Mutations at a nanobody's interface with a Clostridium DUF2383 protein

The binder covers a largely helical surface of a DUF2383 domain-containing protein from Clostridium, together with its N-terminus and a nearby loop. This surface mixes aromatic rings with acidic side chains and lysines. All structures and binding outcomes described here are computed, not measured.

Target sequence: MYTIIDLIDKLISIEKNSEEGYTIVSENKELSERVRIIAKVFAKKHRRHADKYADIKRKIDLDVNIEIDFFTYDKAAKLIYEFVKLKRTNVVYSNVKDVVDTALRFQKEGLSLLLSIHGLLIKSHADIGTENYKILSDIIAEEKKHIRELEKLKNESA

Starting nanobody (VHH): QVQLQESGGGLVQAGGSLRLSCAASGNTFSINAMGWYRQAPGKEREFVASIFSNGRTNYADSVKGRFTISRDNAKNTVYLQMNSLKPEDTAVYYCAVRVPGSSVLAPGTIYWGQGTQVTVSS

This is the structural model for those sequences.
């Protein structure tokens, strides 16, 4: 059985994997202290995102956890899987600009993924209702907020 | 590795009934869900009903109460009993089965039948 909660669990996994990736960078003594500090900030931001998604998941009443047909679920899951594969080819983080630019690119690609999943669910379940829209809209809003924070950081470090 | 054959479609008057069958062959032990989708001319394929290996069923709102999905595990066959048919049920009905991916993150594989036409006249 596939639900919006199952998709949220995959998104939480993405955030936790991002946290792990930046934690590794923050602990790499071959990189400058500035690079390691910025990576630590990004790891903490991904942890905050994972916690926010976990909060959204906990607030979902079982009555609003609408089932998604298995074909639509697997189309969304394939998009998530391909995004995860693409993201994990590591970029060398030699300076602050590289770390921020890479983070911003990945977050914009992640937003594009969420928008694609949202559009897929709307098209496939036009009457599935406002609760799936609300859950996904809240997640999309959080990703847009994270992008704005990264863009501010890029402008401050440029 | 999974092949599907639908049967049972045809022409029926509104208010009538049809029973679709879909037999799965090949590597059927991995199947964890079976279901029916339909596509009317000029429309995208839409979900009708599904049944999981644990027996749980799910229906589109437009068919709830009129259609019943069931399965015969010994024959690897899924059925769709369609009662109180309406002209808007006219479509090609496709059997679909799901095989899980190799890991939690990996997507499943969906196998499709070739489809069977259902036509409901006024």
């Amino acid at each position: 059985m596939y639900t919006i909660i199952d998709l949220i669990d995959k998104l939480i996994s993405i955030e936790k994997n991002s946290e792990e990736g930046y934690t590794i960078v923050s602990e790499n003594k071959e990189l400058s202290e500035r690079v390691r500090i910025i990576a630590k900030v990004f790891a903490k931001k991904h942890r905050r995102h994972a916690d926010k998604y976990a909060d959204i998941k906990r607030k979902i009443d079982l009555d609003v956890n609408i089932e998604i047909d298995f074909f639509t679920y697997d189309k969304a899951a394939k998009l998530i899987y391909e995004f995860v594969k693409l993201k994990r080819t590591n970029v060398v983080y030699s300076n602050v600009k590289d770390v921020v630019d890479t983070a911003l690119r990945f977050q914009k690609e992640g937003l594009s993924l969420l928008l694609s999943i949202h559009g897929l669910l709307i098209k496939s379940h036009a009457d599935i209702g406002t609760e799936n829209y609300k859950i996904l809209s809240d997640i999309i809003a959080e990703e847009k907020k994270h992008i704005r924070e990264l863009e501010k950081l890029k402008n401050e470090s440029a | 590795q999974v092949q599907l054959q639908e049967s049972g479609g045809g022409l029926v008057q509104a208010g009538g009934s049809l029973r679709l069958s879909c037999a799965a062959s090949g590597n059927t032990f991995s199947i964890n869900a079976m279901g029916w989708y339909r596509q009317a001319p000029g429309k995208e394929r839409e979900f009708v009903a599904s049944i999981f290996s644990n027996g749980r069923t799910n229906y589109a709102d437009s068919v709830k109460g009129r259609f019943t999905i069931s399965r015969d595990n010994a024959k690897n066959t899924v059925y769709l009993q369609m009662n109180s048919l309406k002209p808007e049920d006219t479509a090609v009905y496709y059997c679909a089965v799901r095989v899980p991916g190799s890991s939690v993150l990996a997507p499943g594989t969906i196998y499709w039948g070739q489809g069977t036409q259902v036509t409901v006249s006024s």

Residues are numbered sequentially along each chain, not by an antibody scheme. Every mutation is in the binder, and each variant is built on and compared with the baseline, the best design so far.

N58S shortens a CDR2 asparagine that rests against target E67 and hydrogen bonds to it. Checked in silico, it looks like an upgrade. Serine keeps the hydrogen bond with less packing, and a salt bridge from binder E44 to target K123 disappears. A small polar group may fit more easily here, though the contacts do not clearly explain the gain. N58S joins the baseline.

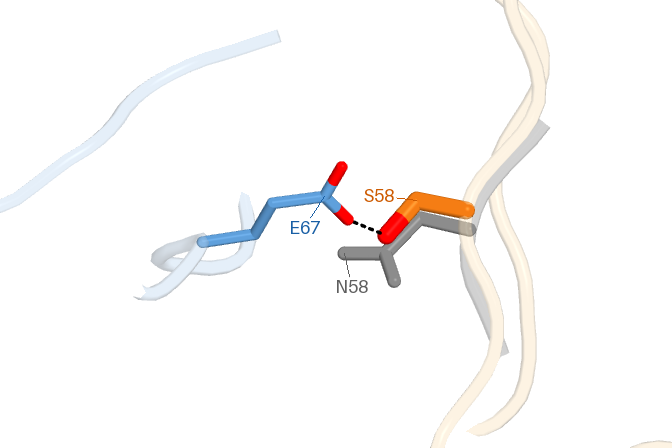
N58S beside target E67, with the old side chain in gray, the new one in orange and the target residue in blue. Dashes in these pictures mark polar contacts in a single prediction; the description keeps to bonds found in a majority of the models.

A96S adds a hydroxyl to a CDR3 alanine that lies against target F70. If you make this mutation, predicted binding goes down sharply. The variant has no reliable modelled placement on the target. A plausible cause is the cost of burying a polar group against the phenyl ring without a hydrogen-bond partner.

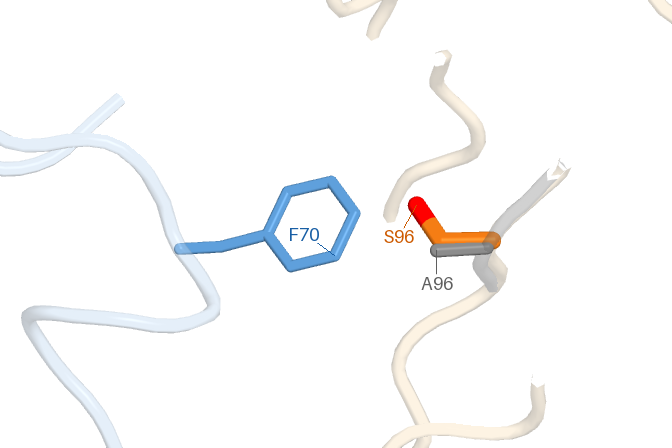
A96S and target F70, with the variant laid onto the earlier design's pose.

R56N replaces a CDR2 arginine that touches target M1 and forms a salt bridge with target E67. Predicted affinity for the target: worsened. Asparagine keeps the methionine contact but loses the salt bridge, while binder A106 gains contact with target Y81. Removing a positive charge beside the acidic loop probably accounts for the decline.

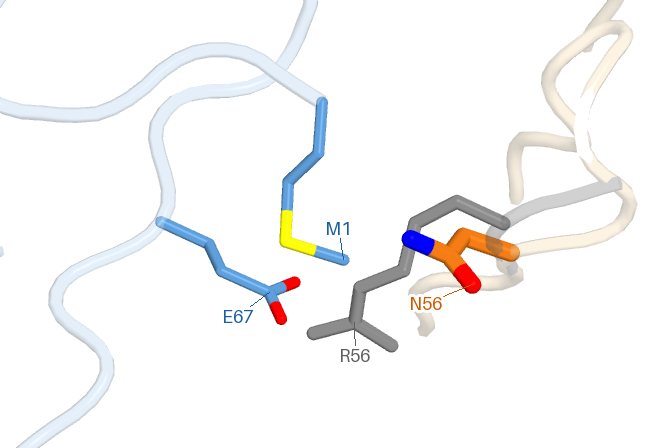
R56N with target M1 and E67.

L105A+G108A changes CDR3, where the leucine grazes target K10, A77 and Y81 and the glycine backbone hydrogen bonds to target D74. This variant's computed affinity decreases. The alanines only brush target Y81 and D74, respectively. The glycine's hydrogen bond is gone, as is one from binder V104 to target K10, and binder Y37 and P107 lose packing against target F70 and A77. The loop seems to sit less snugly, but either mutation could be responsible.

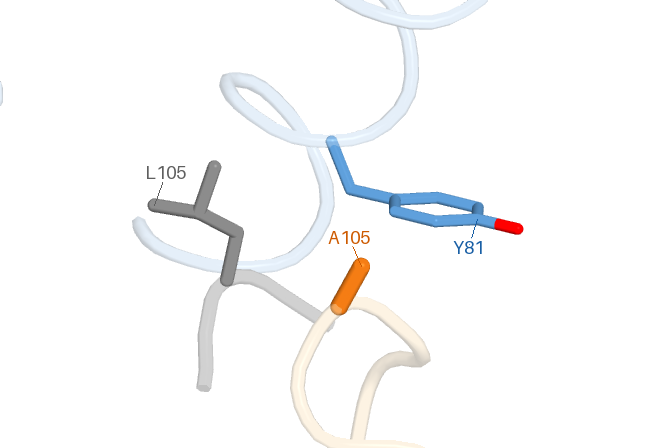
L105A near target Y81, with the old binder laid onto the new pose.

G108W puts the largest side chain on that same glycine, whose backbone bonds to target D74. Here modelled binding is greatly diminished. No dependable bound structure emerges, so new contacts cannot be described. The loop may lack room for an indole, or may need a backbone shape that glycine adopts most easily.

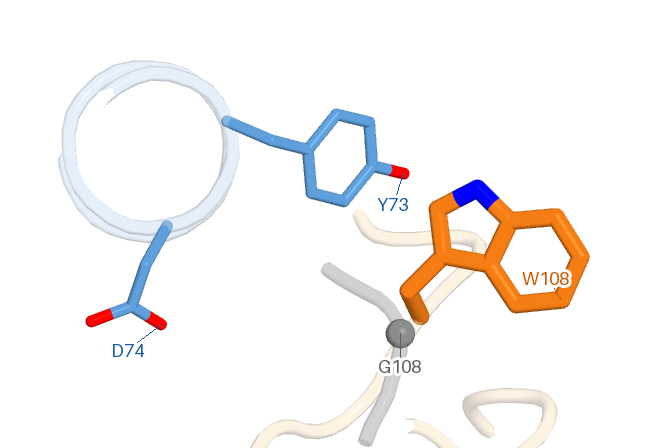
G108W with target Y73 and D74.

R98L+G108S pairs a smaller change at the glycine with replacement of a CDR3 arginine. That arginine lies against target Y2, F70 and D74, hydrogen bonding to the tyrosine and forming a salt bridge with the aspartate. In silico, the pair looks like a major downgrade. Leucine retains only packing with target Y2, and serine skims target Y73 and D74. Binder V104 and L105 gain packing, while binder P107 loses some. The missing polar bonds are a likely cause, although the mutations are not separated here.

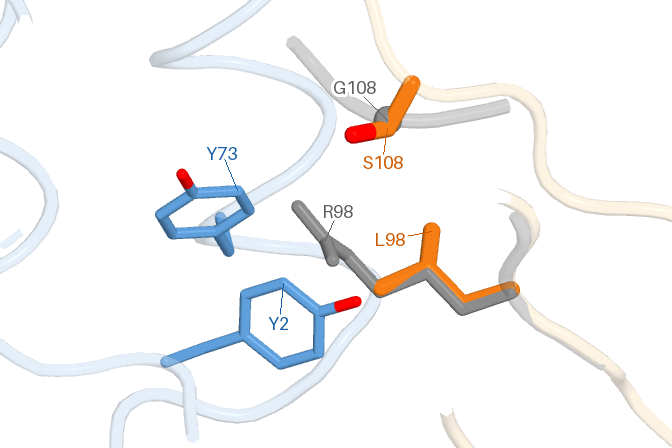
R98L+G108S near target Y2 and Y73, with the old binder laid onto the new pose.

R98H exchanges the same arginine, which links target Y2, F70 and D74, for a compact polar ring. If you make this mutation, expected binding goes up substantially. Histidine hydrogen bonds to both target Y2 and D74, keeps the packing and adds target Y73. Binder Y37 gains a hydrogen bond to the target F70 backbone, and binder V104 and L105 settle against target K10 and I14. Binder G108 loses its hydrogen bond, and binder P107 leaves target A77 and K78. The imidazole probably suits this aromatic cluster while still satisfying its polar groups. R98H is carried forward.

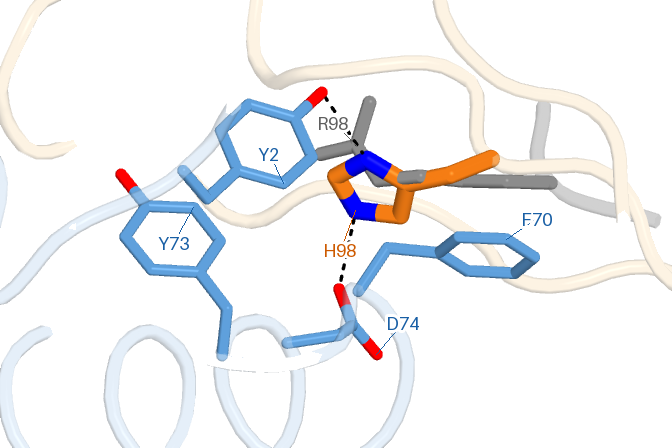
R98H among target Y2, F70, Y73 and D74.

M34D puts a charge in place of a CDR1 methionine that scarcely reaches target F70. Predicted affinity: essentially maintained. Aspartate is just as marginal to the interface, which may explain the tolerance, and binder P107 regains contact with target K78. The baseline keeps methionine.

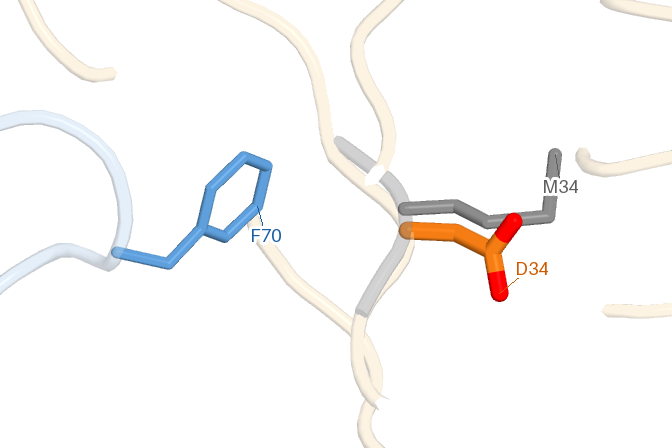
M34D near target F70.

V104L+G108S enlarges two CDR3 residues. The valine touches target K10 and bonds to it through the backbone, while the glycine now only grazes target D74 and K78. The variant's modelled affinity decreases. Leucine preserves the valine's interactions and serine adds a hydrogen bond to target D74, so the contacts do not explain the loss or show which mutation causes it.

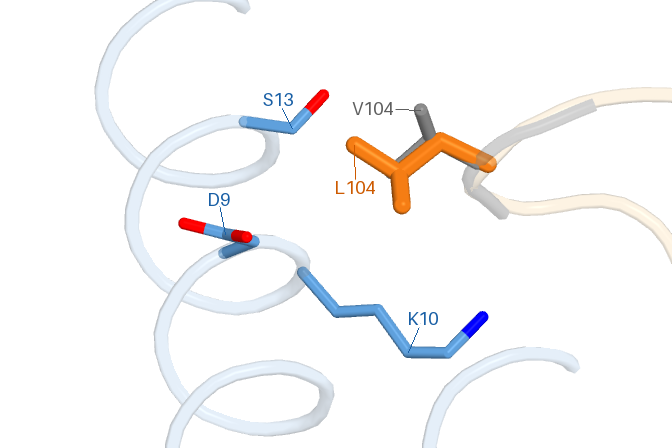
V104L with target D9, K10 and S13.

F52E swaps a CDR2 ring lying against target M1 and Y2 for an acid. Here predicted binding is largely unaffected. Glutamate keeps contact with target Y2, which binder A33 now also touches, while binder H98 and L105 lose packing with target Y73 and I14. A ring appears dispensable at this position, but the mutation is not kept.

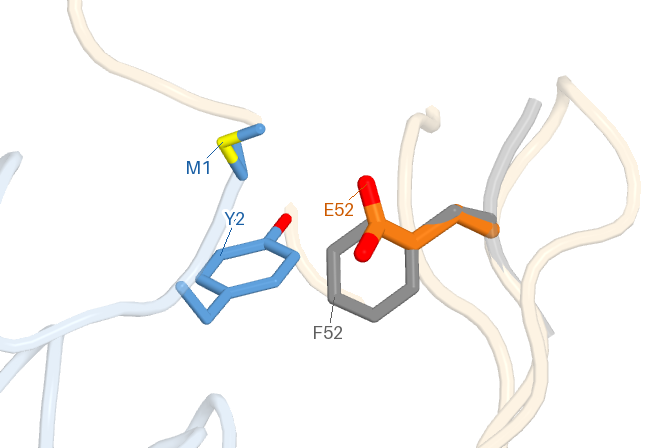
F52E beside target M1 and Y2.

G108R introduces a long, positive side chain where glycine lightly touches target D74 and K78. Checked computationally, it looks like a severe downgrade. The complex cannot be modelled with confidence, despite the nearby acid. As with tryptophan, crowding or lost backbone freedom could be the reason.

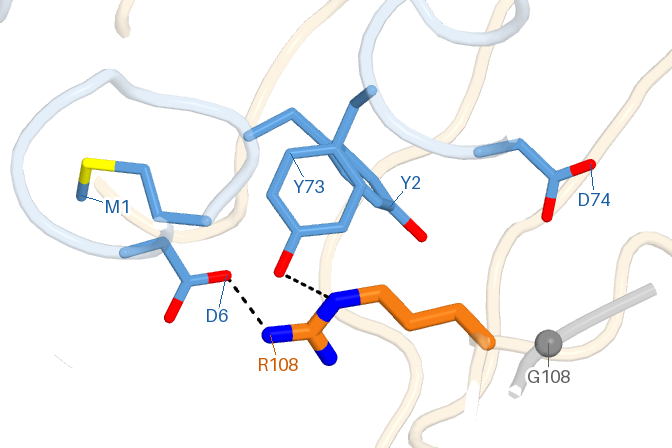
G108R with target M1, Y2, D6, Y73 and D74.

G35F+S58Y places rings at a CDR1 glycine just within reach of target F70 and at the CDR2 serine bonded to target E67. If you make both mutations, computed binding goes down steeply. No trustworthy bound arrangement results. Either ring might crowd its surroundings, and their effects cannot be told apart.

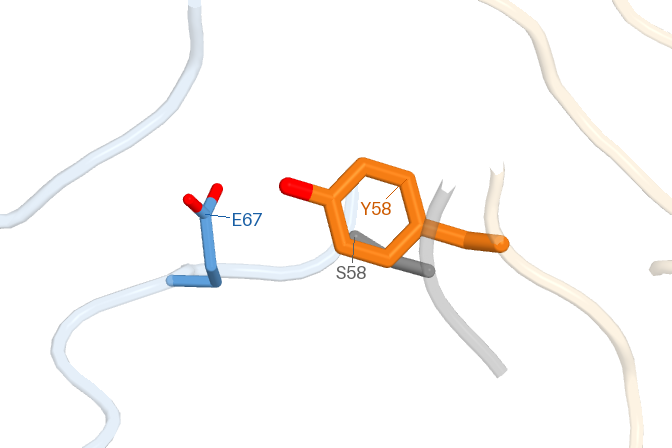
S58Y beside target E67.

P107A removes a CDR3 proline that leans on target Y81. Expected affinity: about the same. Alanine makes that contact too, suggesting that a small nonpolar side chain is enough without proline's rigidity. Proline stays in the baseline.

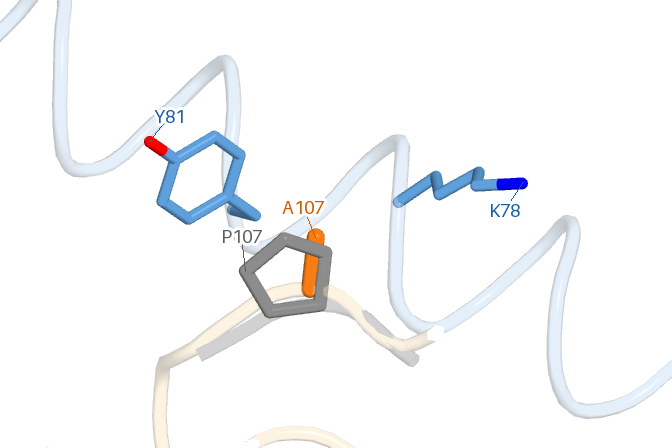
P107A with target K78 and Y81.

H98L replaces the histidine that bonds to target Y2 and D74 and nestles against target F70 and Y73. This variant's predicted affinity decreases greatly. Leucine still touches target Y2 and F70, but loses the other contacts and both hydrogen bonds. With leucine now tested alone, hydrophobic bulk appears insufficient at this site.

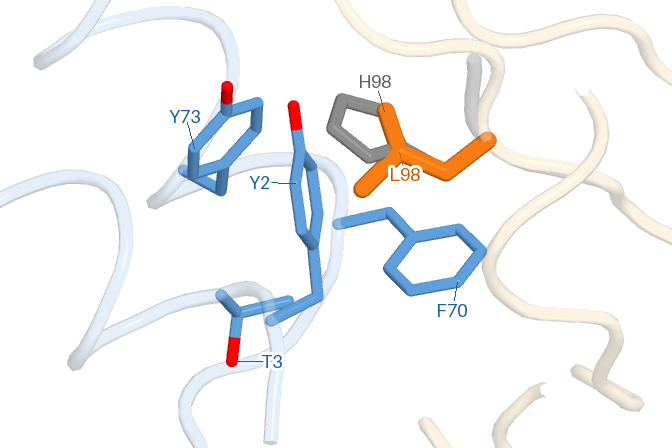
H98L near target Y2, T3, F70 and Y73, with the old binder laid onto the new pose.

P100R+I110L alters a CDR3 proline that hardly meets target Y2 and a CDR3 isoleucine resting on target F70, F71 and D74. Here modelled binding is enhanced. Arginine lies along target Y2 and forms a salt bridge with target D6, while leucine keeps both phenylalanine contacts and leaves the aspartate. The new charge pair is a plausible contributor, but neither mutation is tested alone. Both enter the baseline.

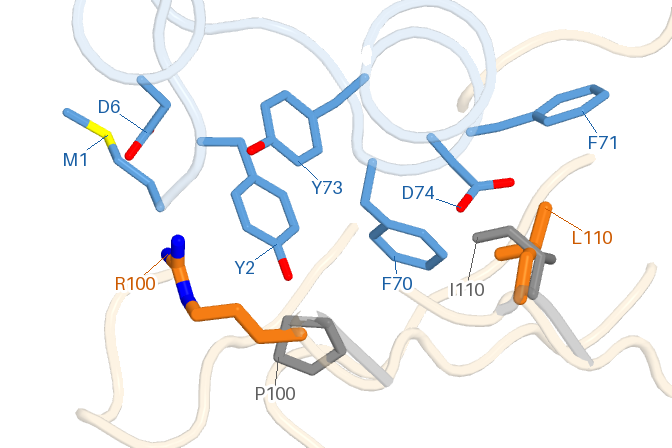
P100R+I110L with target M1, Y2, D6, F70, F71, Y73 and D74.

L105P changes a CDR3 leucine that by now sits against target K10, S13, I14 and V84. In silico, it looks like a large downgrade. Proline instead touches target D6, L7 and K10, and the backbone hydrogen bond from binder V104 to target K10 is lost. Proline probably reshapes the loop and leaves the leucine's hydrophobic patch uncovered.

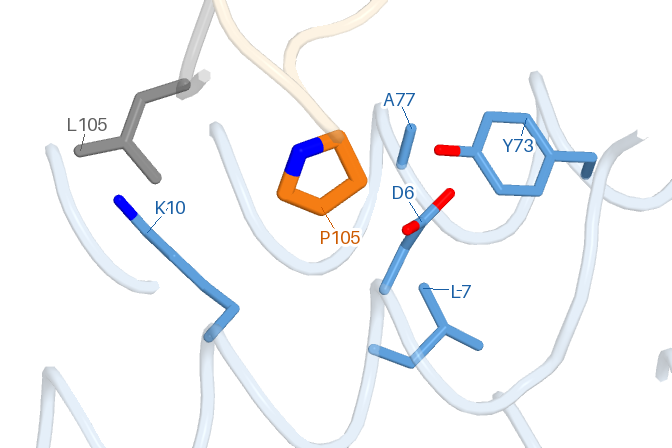
L105P near target D6, L7, K10, Y73 and A77, with the old binder laid onto the new pose.

H98R restores the original arginine where histidine contacts target Y2, F70, Y73 and D74. If you make this reversal, predicted binding goes down. Arginine reaches the same residues and forms a salt bridge with target D74, but binder R100 loses its contacts with target Y2 and D6. The neighboring arginines may interfere with each other. Histidine is also favored without binder R100, so its compact shape probably matters as well.

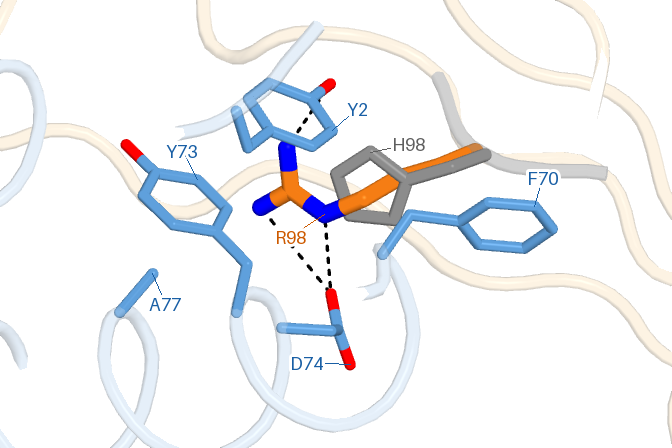
H98R among target Y2, F70, Y73, D74 and A77.

A33M lengthens a CDR1 alanine that touches target F70. The variant's computed affinity decreases sharply. Methionine reaches both target Y2 and F70, but binder H98 loses its packing with target Y73 and D74 and its hydrogen bond to the latter. The added bulk seems to displace interactions worth more than the one it gains.

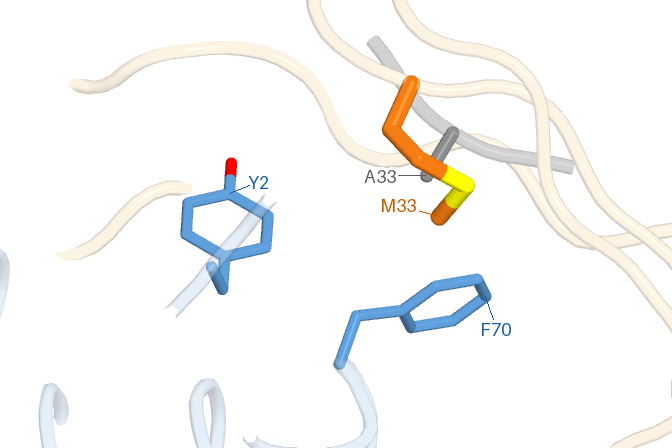
A33M beside target Y2 and F70.

The best design overall is N58S+R98H+P100R+I110L. Its predicted binding is far better than that of the starting nanobody, and its interface is modelled with confidence.

Final sequence: QVQLQESGGGLVQAGGSLRLSCAASGNTFSINAMGWYRQAPGKEREFVASIFSNGRTSYADSVKGRFTISRDNAKNTVYLQMNSLKPEDTAVYYCAVHVRGSSVLAPGTLYWGQGTQVTVSS

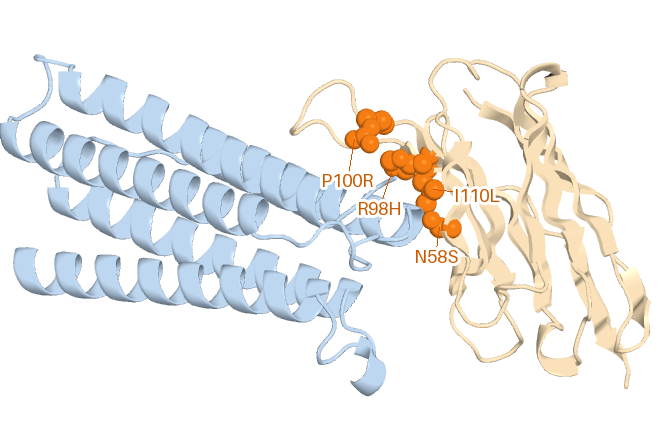
The whole final complex, with the target in pale blue, the binder in pale orange and side chains that differ from the start as orange spheres.

The predictions favor a binder that fits closely around target Y2, F70 and F71 while pairing with the surrounding acids. On the binder, this means small alanines at 33 and 96, with Y37, L110 and W112 covering the target phenylalanines. Histidine is the preferred residue tried at binder position 98, where it combines ring packing with hydrogen bonds to target Y2 and D74. Serine at 58 and arginine at 56 are favored near target E67, although the final model lacks that arginine's salt bridge. Binder R100, which reaches target D6, is favored together with L110.

Along CDR3, the predictions favor keeping leucine at 105 against target I14 and V84, the backbone bond from 104 to target K10, and glycine at 108. Binder positions 34, 52 and 107 each tolerate the one substitution tried. The changes to avoid are added bulk or polarity at the alanines facing target F70, a purely hydrophobic residue at 98, proline at 105 and large side chains at 108.